# DUF3848 minibinder: the helical face and its tryptophan loop

The binder covers a mostly helical face of the target. Its middle is greasy, lined with isoleucine, leucine, methionine and tryptophan, and several glutamates sit around it. At one edge are a tyrosine and a histidine, and at another a loop carries an exposed tryptophan. The target is a DUF3848 domain-containing protein from Oscillospiraceae, and the binder is a 73-residue minibinder. Everything below, structures and outcomes alike, was computed; no assay was run.

Target sequence: MDYCKELQDKLEESYHQLIQRWMASTSEQLIEAAEEISAAQFIYHNLADSIHEEDAAFLFHLDDPLETMTNKWIEENGWGIVHDEEIRHCIYSLREETEEFCMEPQL

Starting design: SLAEEVERKLESGEMTPEEVKELAAAYLVEFLYIVQNEEEEMDEEEIEAAQEALREAEVLAIIAREAERRQRQ

A model of the two together, with the target as the first chain:
Amino acid sequence: MDYCKELQDKLEESYHQLIQRWMASTSEQLIEAAEEISAAQFIYHNLADSIHEEDAAFLFHLDDPLETMTNKWIEENGWGIVHDEEIRHCIYSLREETEEFCMEPQL
Amino acid sequence: SLAEEVERKLESGEMTPEEVKELAAAYLVEFLYIVQNEEEEMDEEEIEAAQEALREAEVLAIIAREAERRQRQ
Repeated sequence: MDYCKELQDKLEESYHQLIQRWMASTSEQLIEAAEEISAAQFIYHNLADSIHEEDAAFLFHLDDPLETMTNKWIEENGWGIVHDEEIRHCIYSLREETEEFCMEPQL
Repeated sequence: SLAEEVERKLESGEMTPEEVKELAAAYLVEFLYIVQNEEEEMDEEEIEAAQEALREAEVLAIIAREAERRQRQ
């Protein structure tokens, strides 16, 4: 399986749903969402080019990789940061959180 | 630049922070129009135009929040 291509398809679907939500928003809602809009746009256009297949596989198996990465980006960086290497740092942080949780026995 | 002009107008009283927020919202609407019109993947020129609109909105929103903070103190 080409996880980079499969991940891109998931990102595109999620991104279009976000665009529709924002198109339905009031001006006040758009201003409140501006940080999310900026982060989602950046992640959508730069994520696949910034990662290796292993990271793509990890992200592909998340329910909503775009939403998860967007929220993590905002939490870690805020507005106006456009450094590609920070994308990998967000994935690394998500892996630690997920692996810590998933390392516990599930019966 | 637009940011410099807006900051000058805020200092002179020609604009209020609410007016700057409305301008920022206008750039967000422009962004949405650009990305909504794609029937296929956007080309790089369209992507750059959308990113520019978002950058303007970000800068203006920051300026407006700072201006509101100063008015409260």

In the starting design, the binder's second and third helices made the contacts. Leu28 and Leu32 of helix 2 sat on the target's Leu30, Ile31 and Trp22, while Leu54 and Ala61 of helix 3 reached Ile37 and Trp79. This design was the first reference. Each later design was compared with the reference of its time.

## Q36D and N37A

Both changes were in helix 2 of the binder. Gln36 touched the target's Met23, and Asn37 had no steady contact with the target.

Q36D, N37A vs. the reference (predicted binding): advantage to the variant. It became the new reference.

Asp36 touched Ile19 as well as Met23 and formed a hydrogen bond to Gln20. Ala37 still had no steady contact. The new hydrogen bond may have helped, though the two changes were not tested apart.

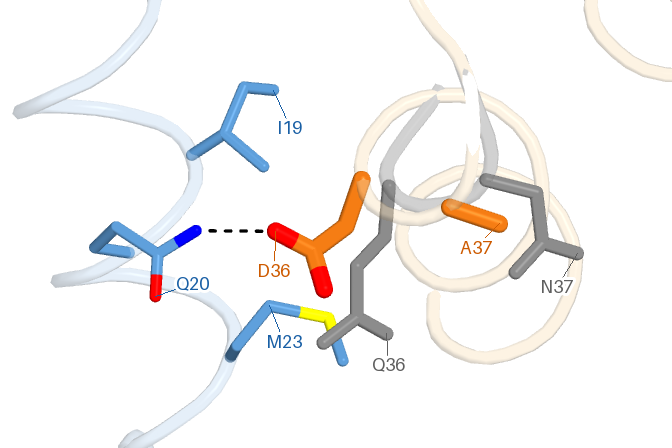
Close-up of Q36D and N37A, with the old side chains gray, the new ones orange and the target's Ile19, Gln20 and Met23 blue. Throughout, dashed lines are the polar contacts of just the one model drawn; the discussion ignores those that don't recur across predictions.

## K21Q and E58V

Lys21 in helix 2 formed a salt bridge with the target's Glu28 and rested on Ile31. Glu58 in helix 3 hydrogen-bonded to Ser38 and lay against Trp79.

With K21Q and E58V introduced, the model showed tighter binding, and this design became the reference.

Gln21 kept Ile31 but lost the salt bridge. Val58 gave up Ser38 and sat on Ala34 and Trp79. Elsewhere, Val35 gained Tyr15, Glu39 gained a hydrogen bond to His45, and Gln51 gained Gln41, while Asp36 lost Ile19. A nonpolar side chain plausibly suited Ala34 and Trp79 better than a charged one, but the pair was not separated.

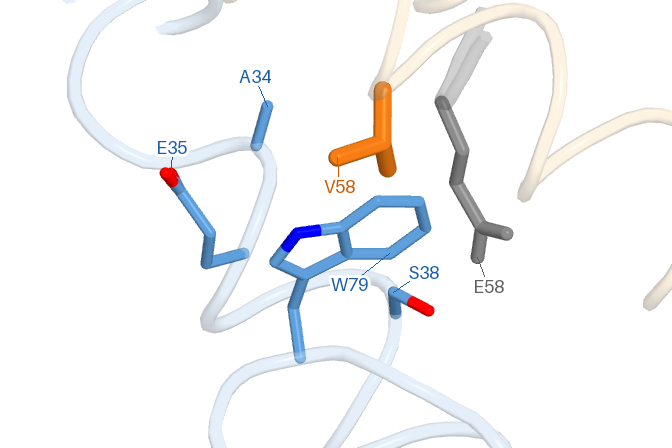
Close-up of E58V beside the target's Ala34, Glu35, Ser38 and Trp79.

## E39F

Glu39, in helix 2, hydrogen-bonded to the target's Tyr15 and His45 and packed against both.

For the E39F variant, binding to the target was predicted to deteriorate, and the reference stayed in place.

Phe39 touched Glu12 and His16 instead, and Asp36 lost its contact with Met23. The likely reason is that a phenylalanine side chain cannot replace the hydrogen bonds that glutamate made.

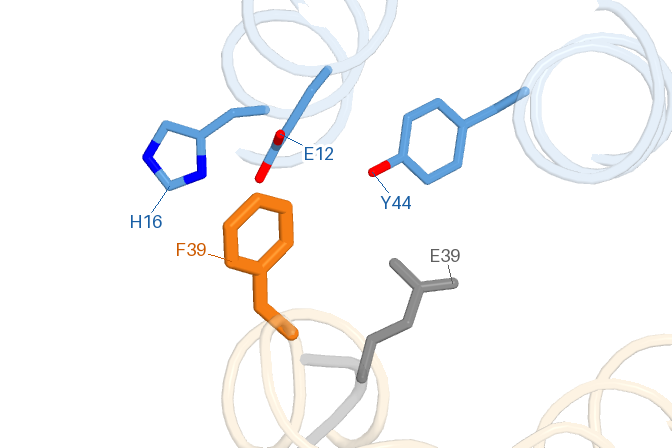
Close-up of E39F near the target's Glu12, His16 and Tyr44, with the old binder laid onto the new pose.

## Q21F and I62N

Gln21 in helix 2 touched the target's Ile31. Ile62 in helix 3 touched Trp79.

Q21F, I62N vs. the reference (predicted binding): a large advantage to the reference, which was kept.

The model did not settle on a trustworthy placement for this design, so there were no new contacts to read. The lost contacts alone do not explain so large a drop, nor do they show which change mattered more.

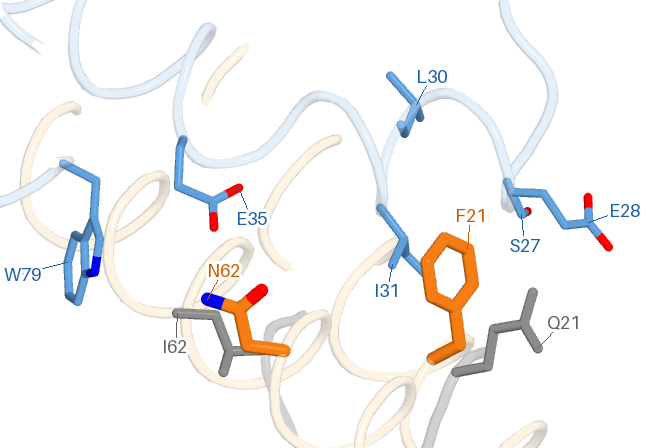
Close-up of Q21F and I62N near the target's Ser27, Glu28, Leu30, Ile31, Glu35 and Trp79, with the variant laid onto the earlier design's pose.

## A25N and I62V

Ala25, in helix 2, sat against the target's Ser27. Ile62 again touched Trp79.

When A25N and I62V were introduced, the prediction was much looser binding. The reference did not change.

Again the predicted pose was too uncertain to yield contacts. Asparagine is larger and more polar than alanine, which may have suited this packed spot poorly, but I62V came with it and the blame cannot be assigned.

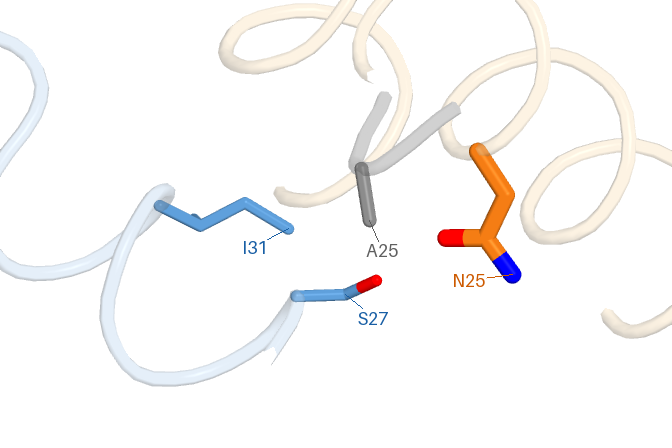
Close-up of A25N beside the target's Ser27 and Ile31.

## Y33L

Tyr33, in helix 2, packed against the target's Met23. This was the only change.

For the Y33L variant, predicted binding to the target deteriorated severely, so the reference was retained.

No reliable pose emerged. Leucine lacks the aromatic ring that tyrosine set against Met23, which may be part of the reason, although one lost contact seems little to account for the whole fall.

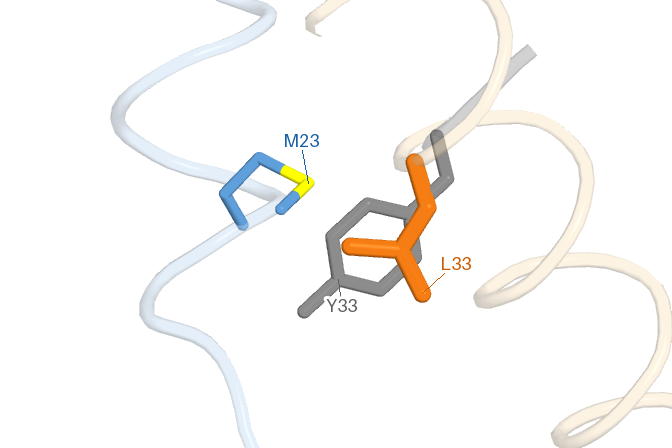
Close-up of Y33L beside the target's Met23.

## E39S and R65N

Glu39 held Tyr15 and His45 through hydrogen bonds and packing. Arg65, in helix 3, hydrogen-bonded to the backbone of the target's Ile31, packed on that residue and formed a salt bridge with Glu35.

E39S, R65N vs. the reference (predicted binding): a large advantage to the reference, which stood.

The model gave no dependable placement. Neither serine nor asparagine carries a charge, so the Arg65 salt bridge could not have survived; that probably contributed, but the two changes were not separated.

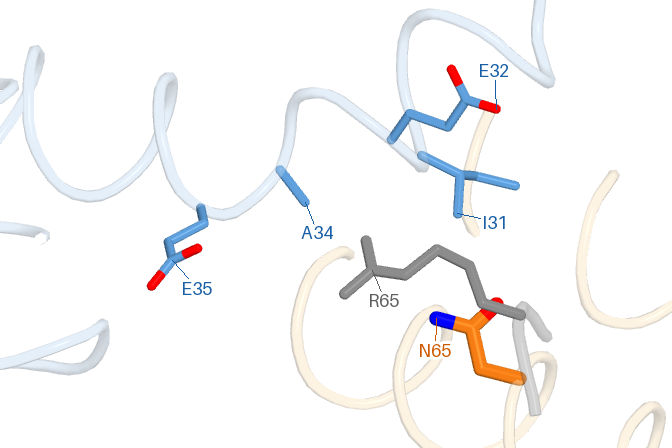
Close-up of R65N near the target's Ile31, Glu32, Ala34 and Glu35.

## I62R

Ile62, in helix 3, rested on the target's Trp79, with Glu35 close by. Nothing else was changed.

With I62R introduced, the model showed tighter binding, and the design was carried forward as the reference.

Arg62 kept Trp79 and added a salt bridge with Glu35. Arg55 also gained a contact with Val82. The new pairing of opposite charges is the likeliest reason for the gain.

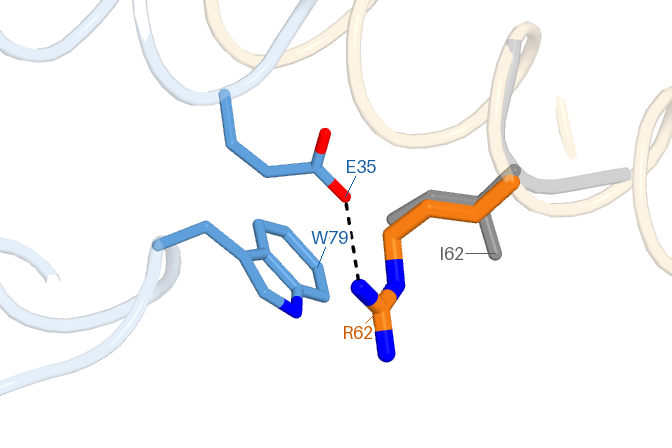
Close-up of I62R beside the target's Glu35 and Trp79.

## Y33W and V35R

Tyr33 packed on the target's Met23. Val35, also in helix 2, packed on Tyr15 and Ile19.

For the Y33W, V35R variant, binding to the target was predicted to deteriorate. The reference was unchanged.

Trp33 kept Met23, while Arg35 kept Tyr15 but lost Ile19. Glu39 lost its hydrogen bond and packing with Tyr15, and Leu54 lost Ile37. A charged arginine probably suited the greasy Ile19 less well than valine did, though the share due to Y33W is unknown.

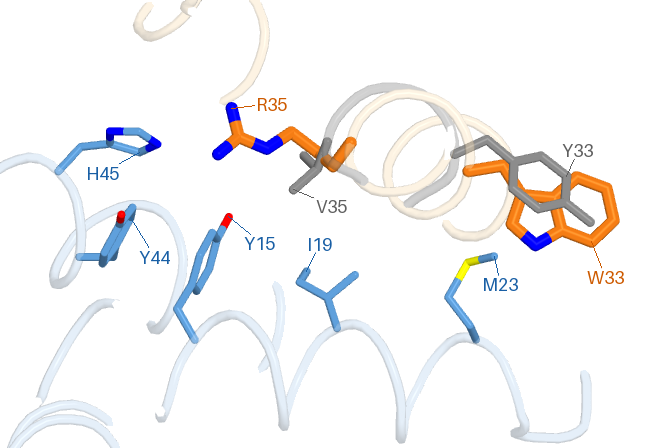
Close-up of V35R and Y33W near the target's Tyr15, Ile19, Met23, Tyr44 and His45.

## L54F and V58E

Both positions lie in helix 3. Leu54 packed on the target's Ile37, Ser38 and Gln41, and Val58 on Ala34, Glu35 and Trp79.

L54F, V58E vs. the reference (predicted binding): a large advantage to the reference, which was kept.

The pose was too uncertain for contacts to be read. V58E placed a negative charge near the target's Glu35, where repulsion is plausible. The effect of L54F cannot be told apart from it.

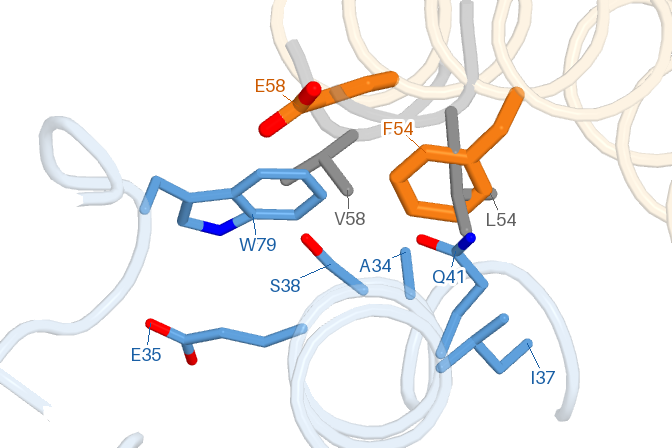
Close-up of L54F and V58E near the target's Ala34, Glu35, Ile37, Ser38, Gln41 and Trp79.

## D36S and Q51R

Asp36 hydrogen-bonded to the target's Gln20 and packed on Met23. Gln51, in helix 3, touched Gln41.

When D36S and Q51R were introduced, the prediction was looser binding, and the reference remained.

Ser36 kept Met23 but lost the hydrogen bond to Gln20. Arg51 kept Gln41 and added Phe42. Elsewhere, Val35 lost Tyr15 and Arg55 lost Val82. The missing hydrogen bond may have outweighed the extra contact with Phe42, but the changes were made together.

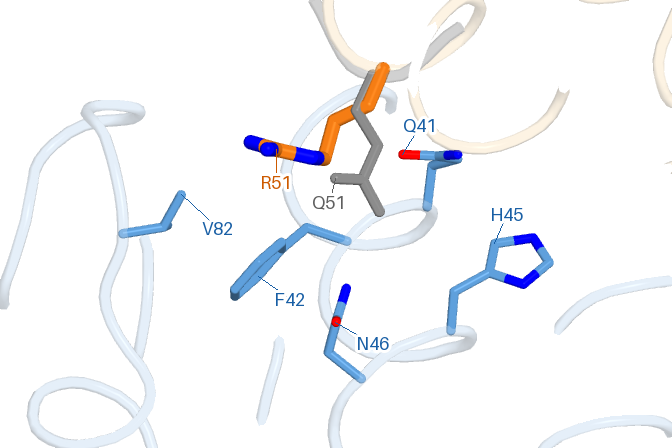
Close-up of Q51R near the target's Gln41, Phe42, His45, Asn46 and Val82.

## E39F and R65E

Glu39 again held Tyr15 and His45. Arg65 held the backbone of Ile31 by a hydrogen bond and Glu35 by a salt bridge.

For the E39F, R65E variant, predicted binding to the target deteriorated greatly, and the reference was not replaced.

Phe39 touched Tyr15 and His16, and Glu65 had only a marginal contact with Trp79. Gln21 lost Ile31, Arg55 lost Val82 and Val58 lost Ala34. R65E reversed the charge facing the target's Glu35, a probable contributor, although E39F was changed alongside it.

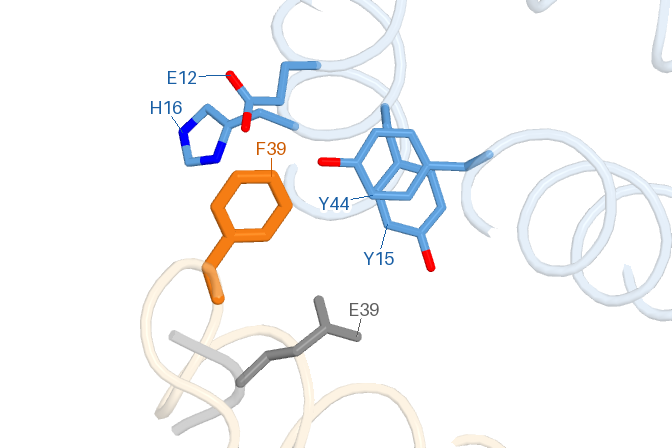
Close-up of E39F near the target's Glu12, Tyr15, His16 and Tyr44, with the old binder laid onto the new pose.

## R55G and R62V

These two helix 3 arginines faced the loop side of the target. Arg55 touched Val82, and Arg62 packed on Trp79 and formed a salt bridge with Glu35.

R55G, R62V vs. the reference (predicted binding): advantage to the reference, which stayed.

Gly55 made only a faint contact with Trp79, and Val62 only a faint one with Glu35. Losing the salt bridge is a likely cause, but the contribution of R55G was not isolated.

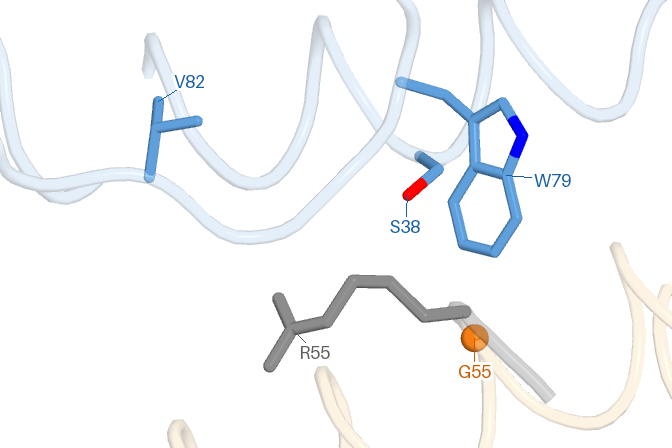
Close-up of R55G near the target's Ser38, Trp79 and Val82.

## E39Y

Glu39 was changed alone, starting from its hydrogen bonds and packing with the target's Tyr15 and His45.

With E39Y introduced, the model showed looser binding, so the reference was kept.

Tyr39 hydrogen-bonded to Gln41 and His45 and packed on Tyr44 and His45, but its contacts with Tyr15 were gone. The new contacts apparently did not make up for that loss.

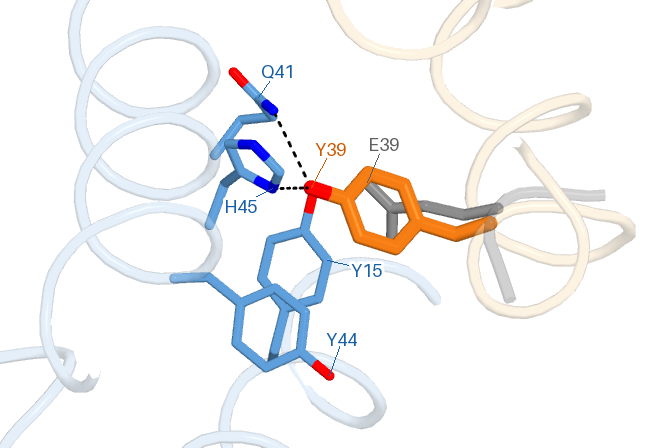
Close-up of E39Y near the target's Tyr15, Gln41, Tyr44 and His45.

## V29L and E68F

Val29, in helix 2, only grazed the target's Leu30. Glu68, in helix 3, lay near Glu28, a residue of like charge.

For the V29L, E68F variant, binding to the target was predicted to improve, and it became the reference.

Leu29 packed on Met23 and Leu30, while Phe68 had no steady contact. Gln21 gained Ser27 and Glu28, and Glu22 gained a hydrogen bond to Ser27; Leu32 lost Leu30 and Val35 lost Ile19. Larger nonpolar contact at 29 and relief of repulsion at 68 could each have helped, but they were not separated.

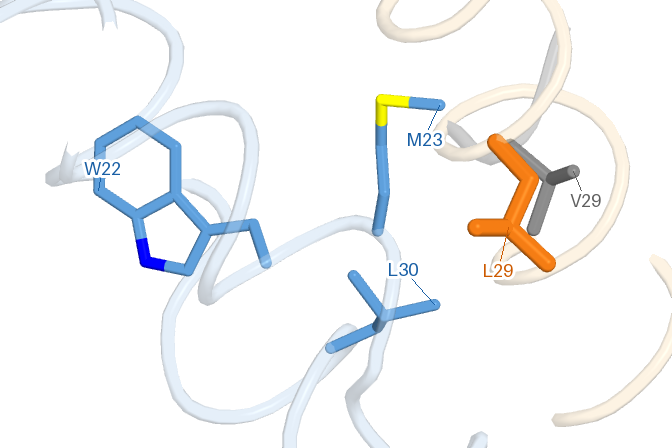
Close-up of V29L near the target's Trp22, Met23 and Leu30.

## E39M and L54V

Glu39 held Tyr15 and His45 as before, and Leu54 packed on the target's Ile37 and Ser38.

E39M, L54V vs. the reference (predicted binding): a tie. The reference was left as it was.

Met39 packed on Glu12, Tyr15, His16 and Tyr44, while Val54 kept only Ser38. Gln51 lost its hydrogen bond to Gln41, and Arg62 lost its packing on Glu35. Wider packing by Met39 may have offset these losses, but the contacts do not settle it.

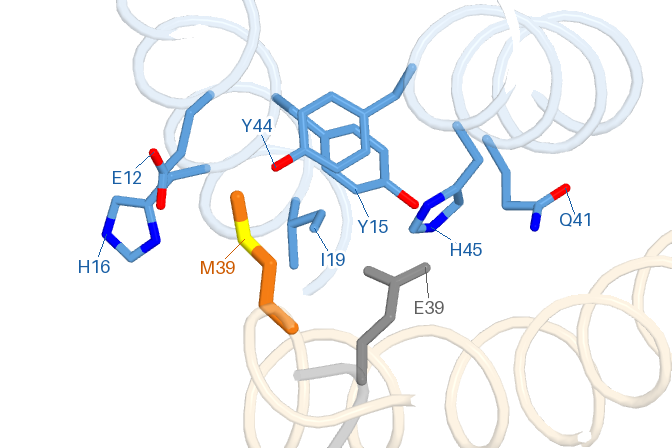
Close-up of E39M near the target's Glu12, Tyr15, His16, Ile19, Gln41, Tyr44 and His45.

## The best design

The overall best was the design that introduced V29L and E68F. It also carried K21Q, Q36D, N37A, E58V and I62R, and its predicted binding was far better than that of the starting design.

Best design: SLAEEVERKLESGEMTPEEVQELAAAYLLEFLYIVDAEEEEMDEEEIEAAQEALREAVVLARIAREAFRRQRQ

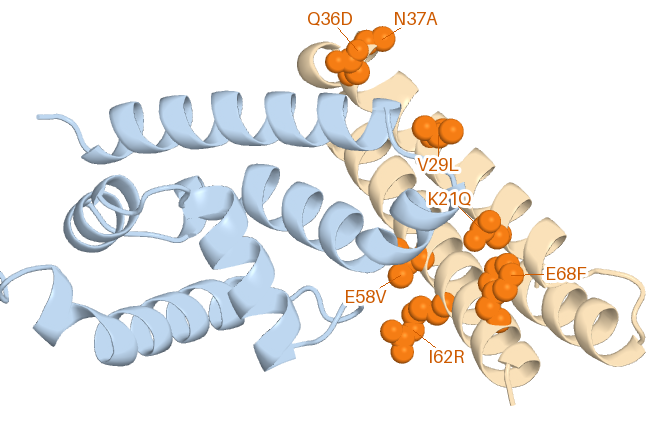
The whole complex, with the target pale blue, the binder pale orange and the side chains that differ from the starting design shown as orange spheres.

## What this target wants from a binder

The predictions favored a greasy helix 2 against the target's Trp22, Met23 and Leu30. Leu28, Leu29 and Leu32 filled that role in the best design, with small Ala25 beside them. Tyr33 deserved caution: leucine there was predicted to be much worse, and tryptophan was part of a losing pair.

Around that center, polar side chains did well where they had a partner. Asp36 paired with Gln20, and Glu39 with Tyr15 and His45. Phenylalanine and tyrosine each lost when tried alone at 39; methionine, tested only with L54V, remained an open question.

On helix 3, the predictions favored arginine at 62 and 65, where both could form salt bridges with the target's Glu35. The gain from I62R was seen in isolation, whereas the evidence for Arg65 came only from paired changes. Nonpolar Val58 appeared to suit Ala34 and Trp79, again on paired evidence.

The main things to avoid, as far as these predictions go, were negative charge facing the target's Glu35, loss of the arginines that pair with it, and the trading of a partnered polar side chain for an aromatic one at 39.